# Design review: a nanobody against plastocyanin

The starting design is a nanobody (VHH) modelled against loops on the surface of plastocyanin from Dryopteris crassirhizoma.

Target sequence: AKVEVGDEVGNFKFYPDSITVSAGEAVEFTLVGETGHNIVFDIPAGAPGTVASELKAASMDENDLLSEDEPSFKAKVSTPGTYTFYCTPHKSANMKGTLTVK

Starting nanobody: QVQLQESGGGLVQAGGSLRLSCAASGHTSSIYSVGWFRQAPGKEREFVGAILWSSGKTSYADSVKDRFTISRDNAKNTVYLEMNNLKPEDTAVYYCAAEVILGYRGRRLYYQLYWGQGTQVTVSS

Here is the predicted structure of the unmutated complex.
Amino acid sequence: AKVEVGDEVGNFKFYPDSITVSAGEAVEFTLVGETGHNIVFDIPAGAPGTVASELKAASMDENDLLSEDEPSFKAKVSTPGTYTFYCTPHKSANMKGTLTVK
Amino acid sequence: QVQLQESGGGLVQAGGSLRLSCAASGHTSSIYSVGWFRQAPGKEREFVGAILWSSGKTSYADSVKDRFTISRDNAKNTVYLEMNNLKPEDTAVYYCAAEVILGYRGRRLYYQLYWGQGTQVTVSS
């Protein structure tokens, strides 16, 4: 699956912002436009430790941004469920998406 | 290090206009973007709009586009938020924040956010 992160106009959005994949299927996030973005998964309250570890491994560091030198980031989540991801500096601007793993 | 100071808040009648300023000082050449945010009592902080430092490209929350304009004065290292046709719903503490690029960490950009103290805007009906 592929997701564009931002756009050429400067909107703080993921395209698409709702994705469904099979367990372990990669999602490739690719930066579009001038604005720096990242991808970080929310860890649901009460999530099992294995799920929490999976979501952390699927996330960028909150202080890192995609760059021209490395504009793409691949995430994999194997545990079925519905997960929210966001861009850290633009979370308050509602830059979020949903990943459903079957 | 970057320091931000908001000013220009106050009391204004509905339908009126107000201009907020966000003065940046310190190592301003490292600023990547400046954003405006607002927080009303009992509500989450809400994105208002942002400007990219070098290109001047702007973006806005849907709730304020067509009414609010962000601009930058390069000579004064100051970002402005011009608010027109103000409504009571615009009442909030308004903050500016700077996204500052500190360099690379591996092949990723490494950044930090710096926040101002906020300025109160109150719109009376």

Numbering runs sequentially along each chain, not by an antibody scheme. All structures and binding effects here are model predictions, and experiments might show otherwise.

The nanobody's CDR3 lies along the target's acidic stretch from M60 to E70, using R105, R107, R108 and L109 through Y111. Y32 in CDR1 and L52, S55 and K57 in CDR2 meet the target around E8 and E34 to G36. Framework residues F37 and F47 cover target F12, S92 and A93. Every mutation below is in the nanobody, and each round is compared with the current lead, initially this design.

## Round 1: E99->R/Y111->I

E99->R/Y111->I is predicted to weaken binding. In CDR3, Y111 lies against target N63 to L65 and P89 and hydrogen-bonds to E62 and N63, while E99 only grazes the target. The variant cannot be placed reliably. Losing the well-connected tyrosine is a plausible cause, though the arginine may contribute.

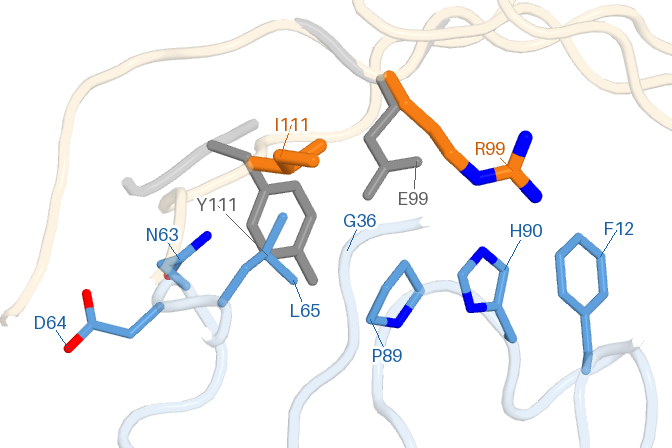
Y111->I/E99->R laid onto the earlier pose near target N63, L65 and P89, with old side chains gray, new ones orange and target residues blue. Throughout, dashed lines are the polar contacts of just the one model drawn; the text counts only contacts that most of the models share.

## Round 2: R105->S

With R105->S, predicted binding is weaker. This CDR3 arginine forms salt bridges with target D61 and D64. Serine is short and uncharged, so it cannot replace them, which may be why no dependable pose emerges.

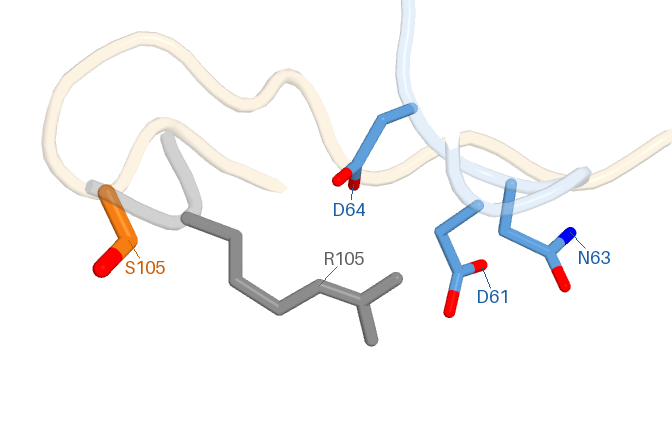
R105->S overlaid on the earlier pose beside target D61 and D64.

## Round 3: R105->D

R105->D is expected to reduce affinity. It puts a negative charge where arginine pairs with target D61 and D64, likely exchanging attraction for repulsion. The variant's placement is uncertain.

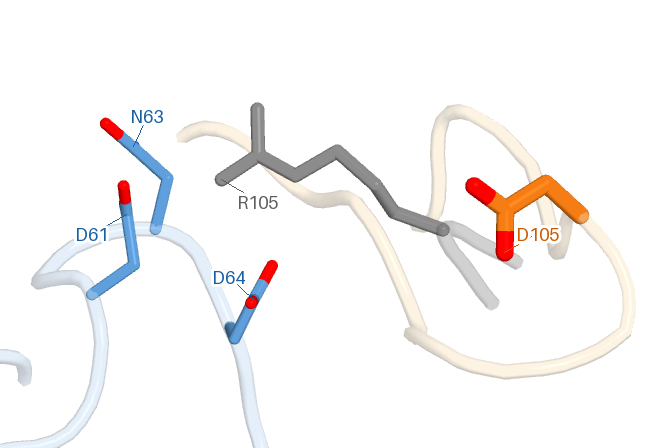
R105->D laid onto the earlier pose near target D61, N63 and D64.

## Round 4: L52->M

L52->M leaves predicted binding about the same. The CDR2 leucine rests against target E34, whereas methionine meets T35, which nanobody Y32 stops touching. A flexible hydrophobic side chain of similar size seems to trade contacts without net benefit, and the lead keeps leucine.

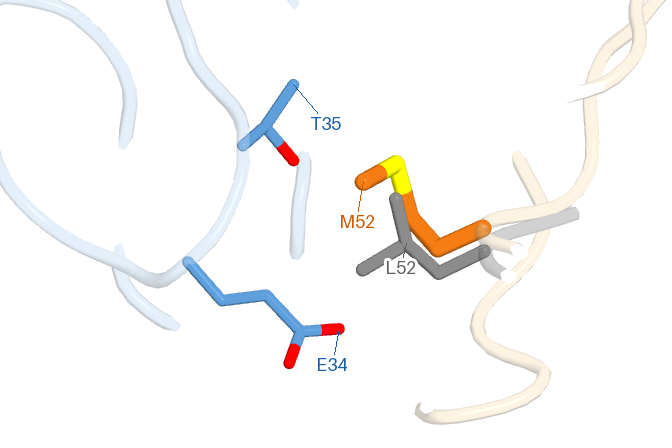
L52->M beside target E34 and T35.

## Round 5: Y111->K

Computed binding goes down with Y111->K. No reliable pose is found, even though lysine complements the target's local charge. This suggests that the tyrosine's broad ring, lying across target N63 to L65 and P89, matters more here than a positive charge.

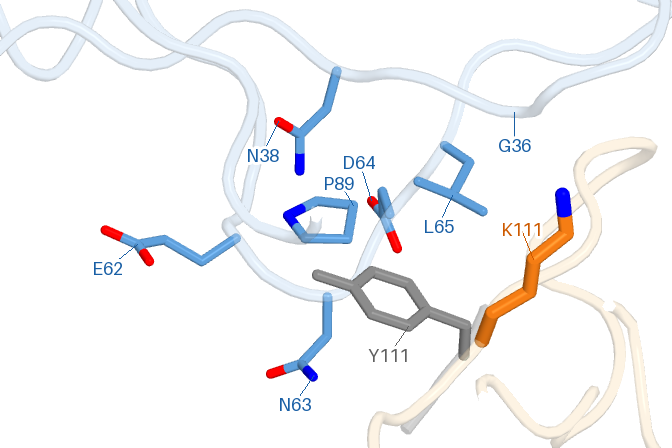
Y111->K overlaid on the earlier pose among target E62, N63, L65 and P89.

## Round 6: L52->W/K57->S

L52->W/K57->S is predicted to weaken binding. Tryptophan adds bulk where leucine meets target E34, and serine is probably too short for the lysine's hydrogen bond to the target's E8 backbone. Either CDR2 change could explain why the complex is no longer modelled with confidence.

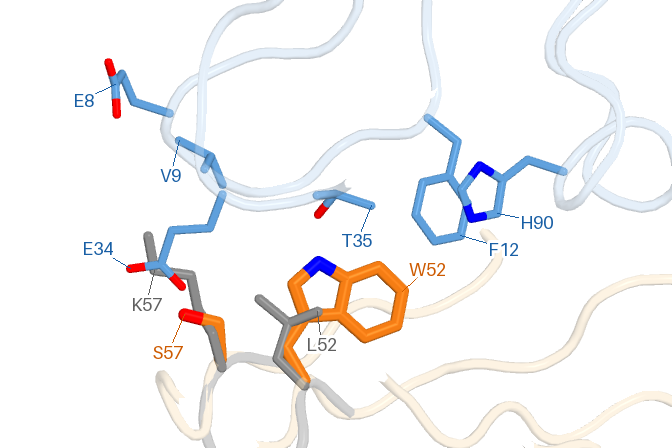
L52->W/K57->S laid onto the earlier pose near target E8, F12 and E34.

## Round 7: R105->Y

R105->Y is expected to reduce affinity. Tyrosine is large and can donate a hydrogen bond, but cannot form salt bridges with target D61 and D64, and the pose is again unresolved. Alongside serine and aspartate, it points to positive charge as the useful feature at 105.

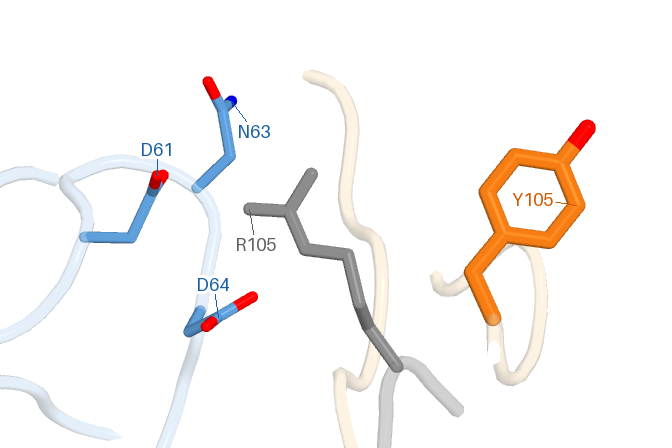
R105->Y overlaid on the earlier pose beside target D61 and D64.

## Round 8: S59->T/L109->R

S59->T/L109->R has essentially no effect on predicted binding. R109 keeps the leucine's backbone hydrogen bond with target L65 and its contact with S67, consistent with a position that works largely through its main chain. In CDR2, T59 skims target G10, much as serine skims G10 and F12. Neither is adopted.

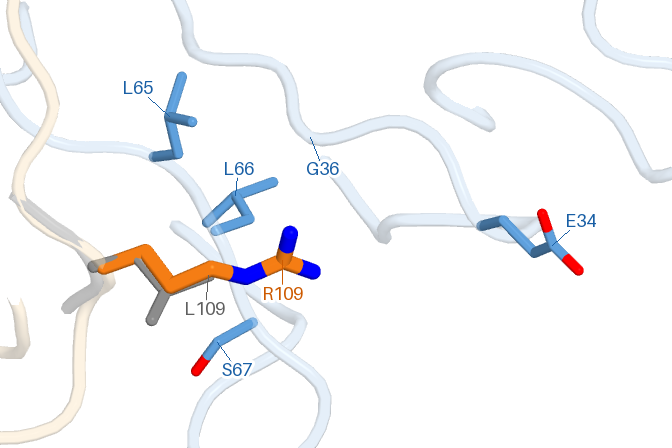
L109->R near target L65, L66 and S67.

## Round 9: Y32->F/L52->F

Predicted binding is weaker with Y32->F/L52->F. F32 lacks the hydroxyl available to tyrosine for hydrogen bonds with the target backbone at E34 and G36, while F52 puts a rigid ring in the leucine's place by E34. The pose is too uncertain to separate their effects.

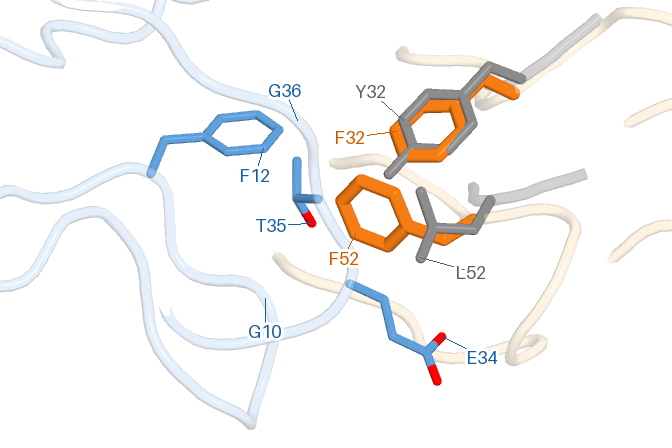
Y32->F/L52->F near target F12, E34, T35 and G36.

## Round 10: E99->V

E99->V is predicted to strengthen binding, and the variant becomes the current lead. Glutamate sits loosely by target G36, L65, P89 and H90. Valine only brushes P89, and nanobody Y32 loses contact with T35, so added contacts do not explain the gain. It may come from removing an unpaired charge from a largely nonpolar spot on an acidic target.

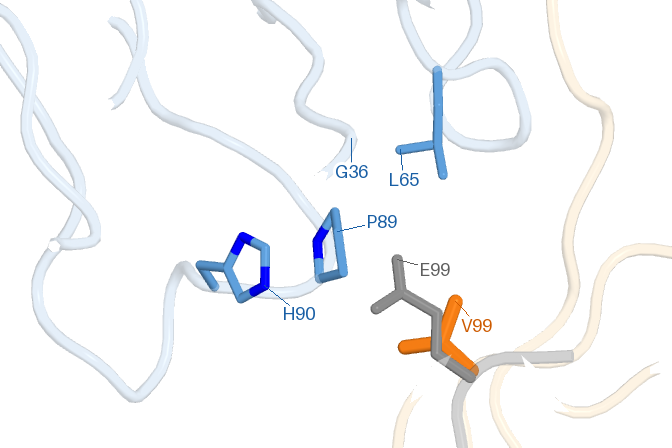
E99->V near target G36, L65, P89 and H90.

## Round 11: V99->L/L109->N

Computed binding goes down with V99->L/L109->N. N109 keeps the backbone bond to target L65 but loses S67, and L99 makes only glancing contact with L65 and P89. Nanobody Y32 and F37 also stop resting against target G36 and S92, respectively, suggesting a looser fit. The lead keeps V99 and L109.

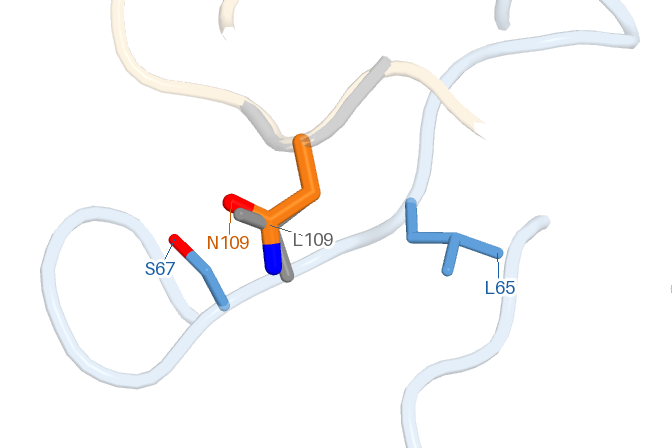
L109->N beside target L65 and S67.

## Round 12: L52->V/Y111->K

L52->V/Y111->K is expected to reduce affinity sharply. Valine shortens the side chain that meets target E34, and lysine removes the ring spanning N63 to L65 and P89. No credible pose results. Y111->K is already unfavorable alone in round 5, so the valine's share is unclear.

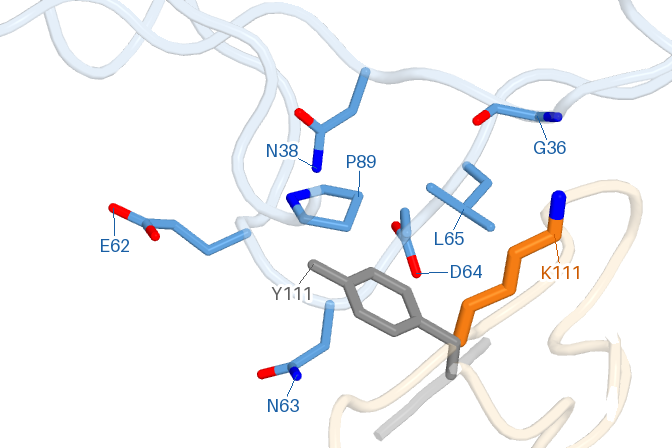
Y111->K laid onto the earlier pose near target N63, D64, L65 and P89.

## Round 13: R108->N/L109->Y

With R108->N/L109->Y, predicted binding is weaker. N108 touches target D64 and L65 but gives up the arginine's salt bridge with E70 and its contact with M60. Y109 keeps its backbone bond and adds contact with L65, while nanobody R105 and R107 settle against D64 and D69. These gains apparently fail to offset the loss of the arginine.

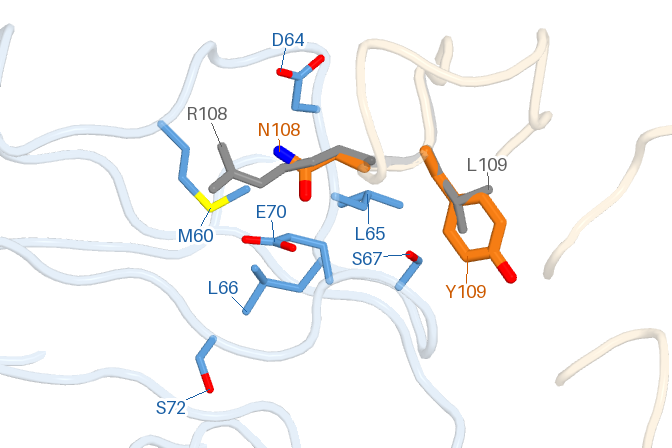
R108->N/L109->Y among target M60, D64, L65, S67 and E70.

## Round 14: Y32->E/Y104->N

Y32->E/Y104->N is predicted to strengthen binding greatly, and both mutations enter the lead. E32 keeps a hydrogen bond to the target's G36 backbone, loses the one to E34, and rests against T35 instead of G36. In CDR3, N104 has no lasting contact where tyrosine grazes target S67 and D69.

Nanobody F37, L52 and R107 gain contacts with target A93, F12 and D69, respectively, while Y111 loses a hydrogen bond to N63. The binder may be seating itself better, but the contacts do not clearly account for so large a gain.

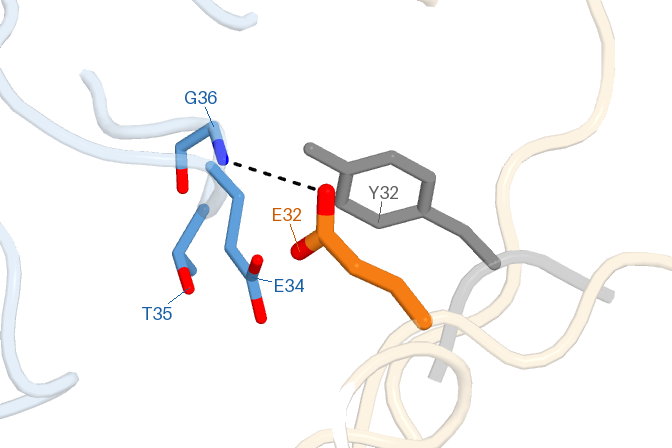
Y32->E beside target E34, T35 and G36.

## Round 15: N104->Y/Y110->S

N104->Y/Y110->S is expected to enhance affinity, and this variant takes over as the current lead. The restored Y104 now lies firmly against target S67 and D69, while S110 only skims N63, where tyrosine makes closer contact. Nanobody K57 gains a salt bridge with target E34, and Y111 loses contact with D64. A smaller residue at 110 may let CDR3 settle, though neither mutation is tested alone.

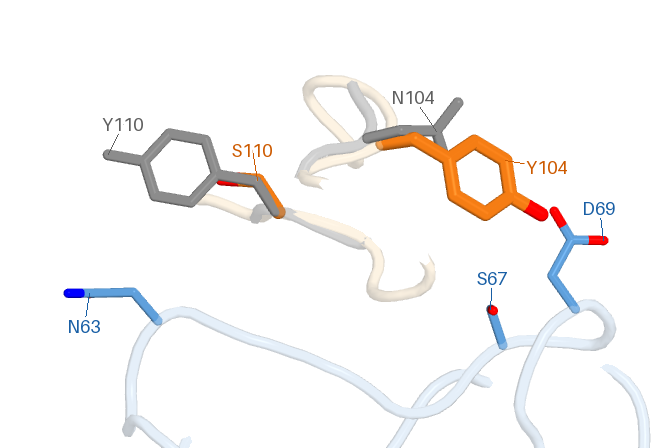
N104->Y/Y110->S near target N63, S67 and D69.

## Round 16: S33->H/L109->R

Computed binding goes down with S33->H/L109->R. In CDR1, H33 touches and hydrogen-bonds to target H90, which serine only grazes, and R109 retains the leucine's contacts. Nanobody Y111 gains contacts with N63 and D64, but L52, K57 and Y104 pull away from target F12, V9 and S67, respectively. Given round 8's neutral result, the bulkier histidine is the likelier cause, though this is not isolated.

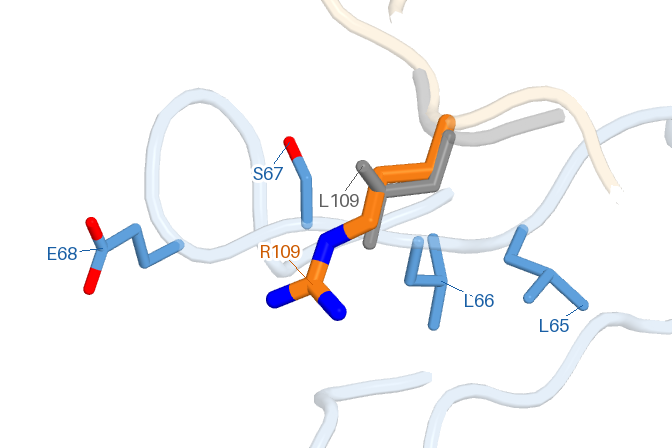
L109->R beside target L65, S67 and E68.

## Round 17: Y104->H/R105->Y

Y104->H/R105->Y is predicted to weaken binding. H104 only brushes target D69, giving up the tyrosine's fit against S67 and D69. Y105 merely grazes D64, the arginine's salt-bridge partner in the current lead. The lost charge echoes round 7, and the smaller ring may add to the cost.

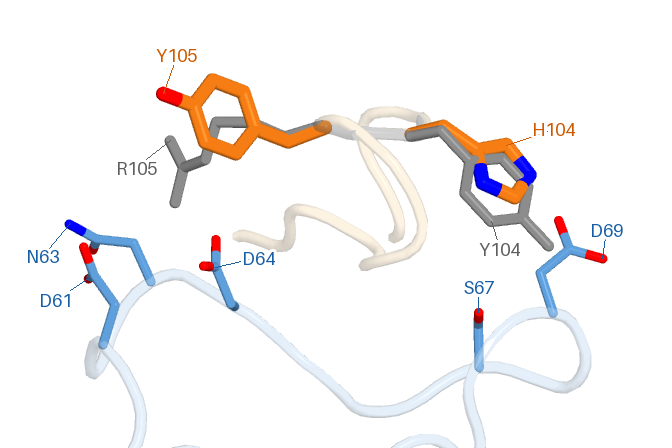
Y104->H/R105->Y near target D64, S67 and D69.

## Round 18: K57->R/I101->V

Predicted binding is weaker with K57->R/I101->V. R57 still touches target V9 but loses the lysine's salt bridge with E34 and hydrogen bond to the E8 backbone, so equal charge does not appear sufficient. In CDR3, V101 loses the isoleucine's faint contact with target L65. Neither mutation is kept.

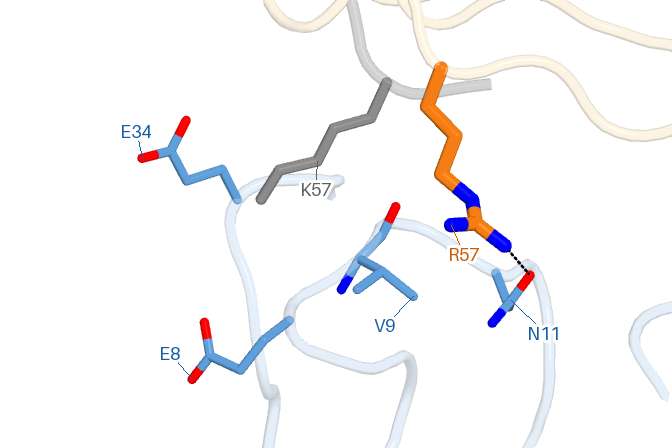
K57->R beside target E8, V9 and E34.

## The resulting design

The best design overall comes from round 15 and differs from the start by Y32->E/E99->V/Y110->S. Its interface is modelled with confidence, and its predicted binding is far stronger than that of the starting design.

Final nanobody: QVQLQESGGGLVQAGGSLRLSCAASGHTSSIESVGWFRQAPGKEREFVGAILWSSGKTSYADSVKDRFTISRDNAKNTVYLEMNNLKPEDTAVYYCAAVVILGYRGRRLSYQLYWGQGTQVTVSS

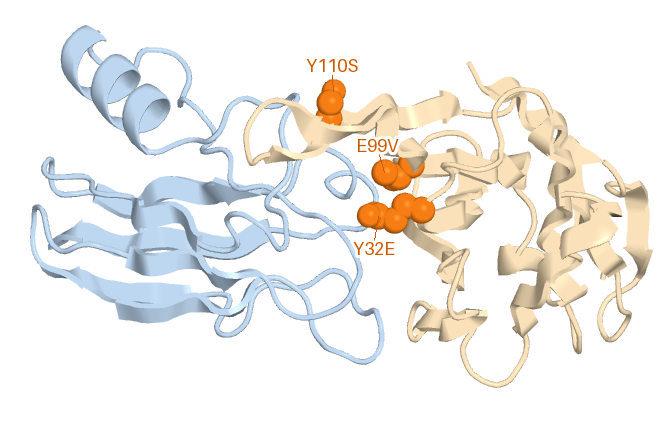
The final complex, with the target pale blue, the nanobody pale orange and side chains that differ from the start shown as orange spheres.

## What this target wants

The predictions favor positive side chains that reach specific target carboxylates: nanobody R105 to D64, R108 to E70 and K57 to E34. The evidence is firmest at 105, where serine, aspartate and tyrosine each weaken predicted binding.

They also favor tyrosine at 111, lying across target N63, L65 and P89, and support tyrosine at 104, against S67 and D69. Nanobody R107 and L109 hold the same target loop through backbone hydrogen bonds, and 109 appears to tolerate arginine.

Hydrophobic residues complete the modelled interface: nanobody F47, A50 and L52 around target F12, and F37 and W115 at S92. Leucine or methionine suits position 52. Valine is preferred to glutamate at 99, while glutamate at 32 and serine at 110 are supported only in combination with other changes.

The predictions argue against removing the salt bridges or replacing Y111 with lysine. More tentatively, they disfavor aromatic bulk at 33 or 52 and arginine at 57. A new local contact does not ensure stronger predicted binding when contacts elsewhere are lost.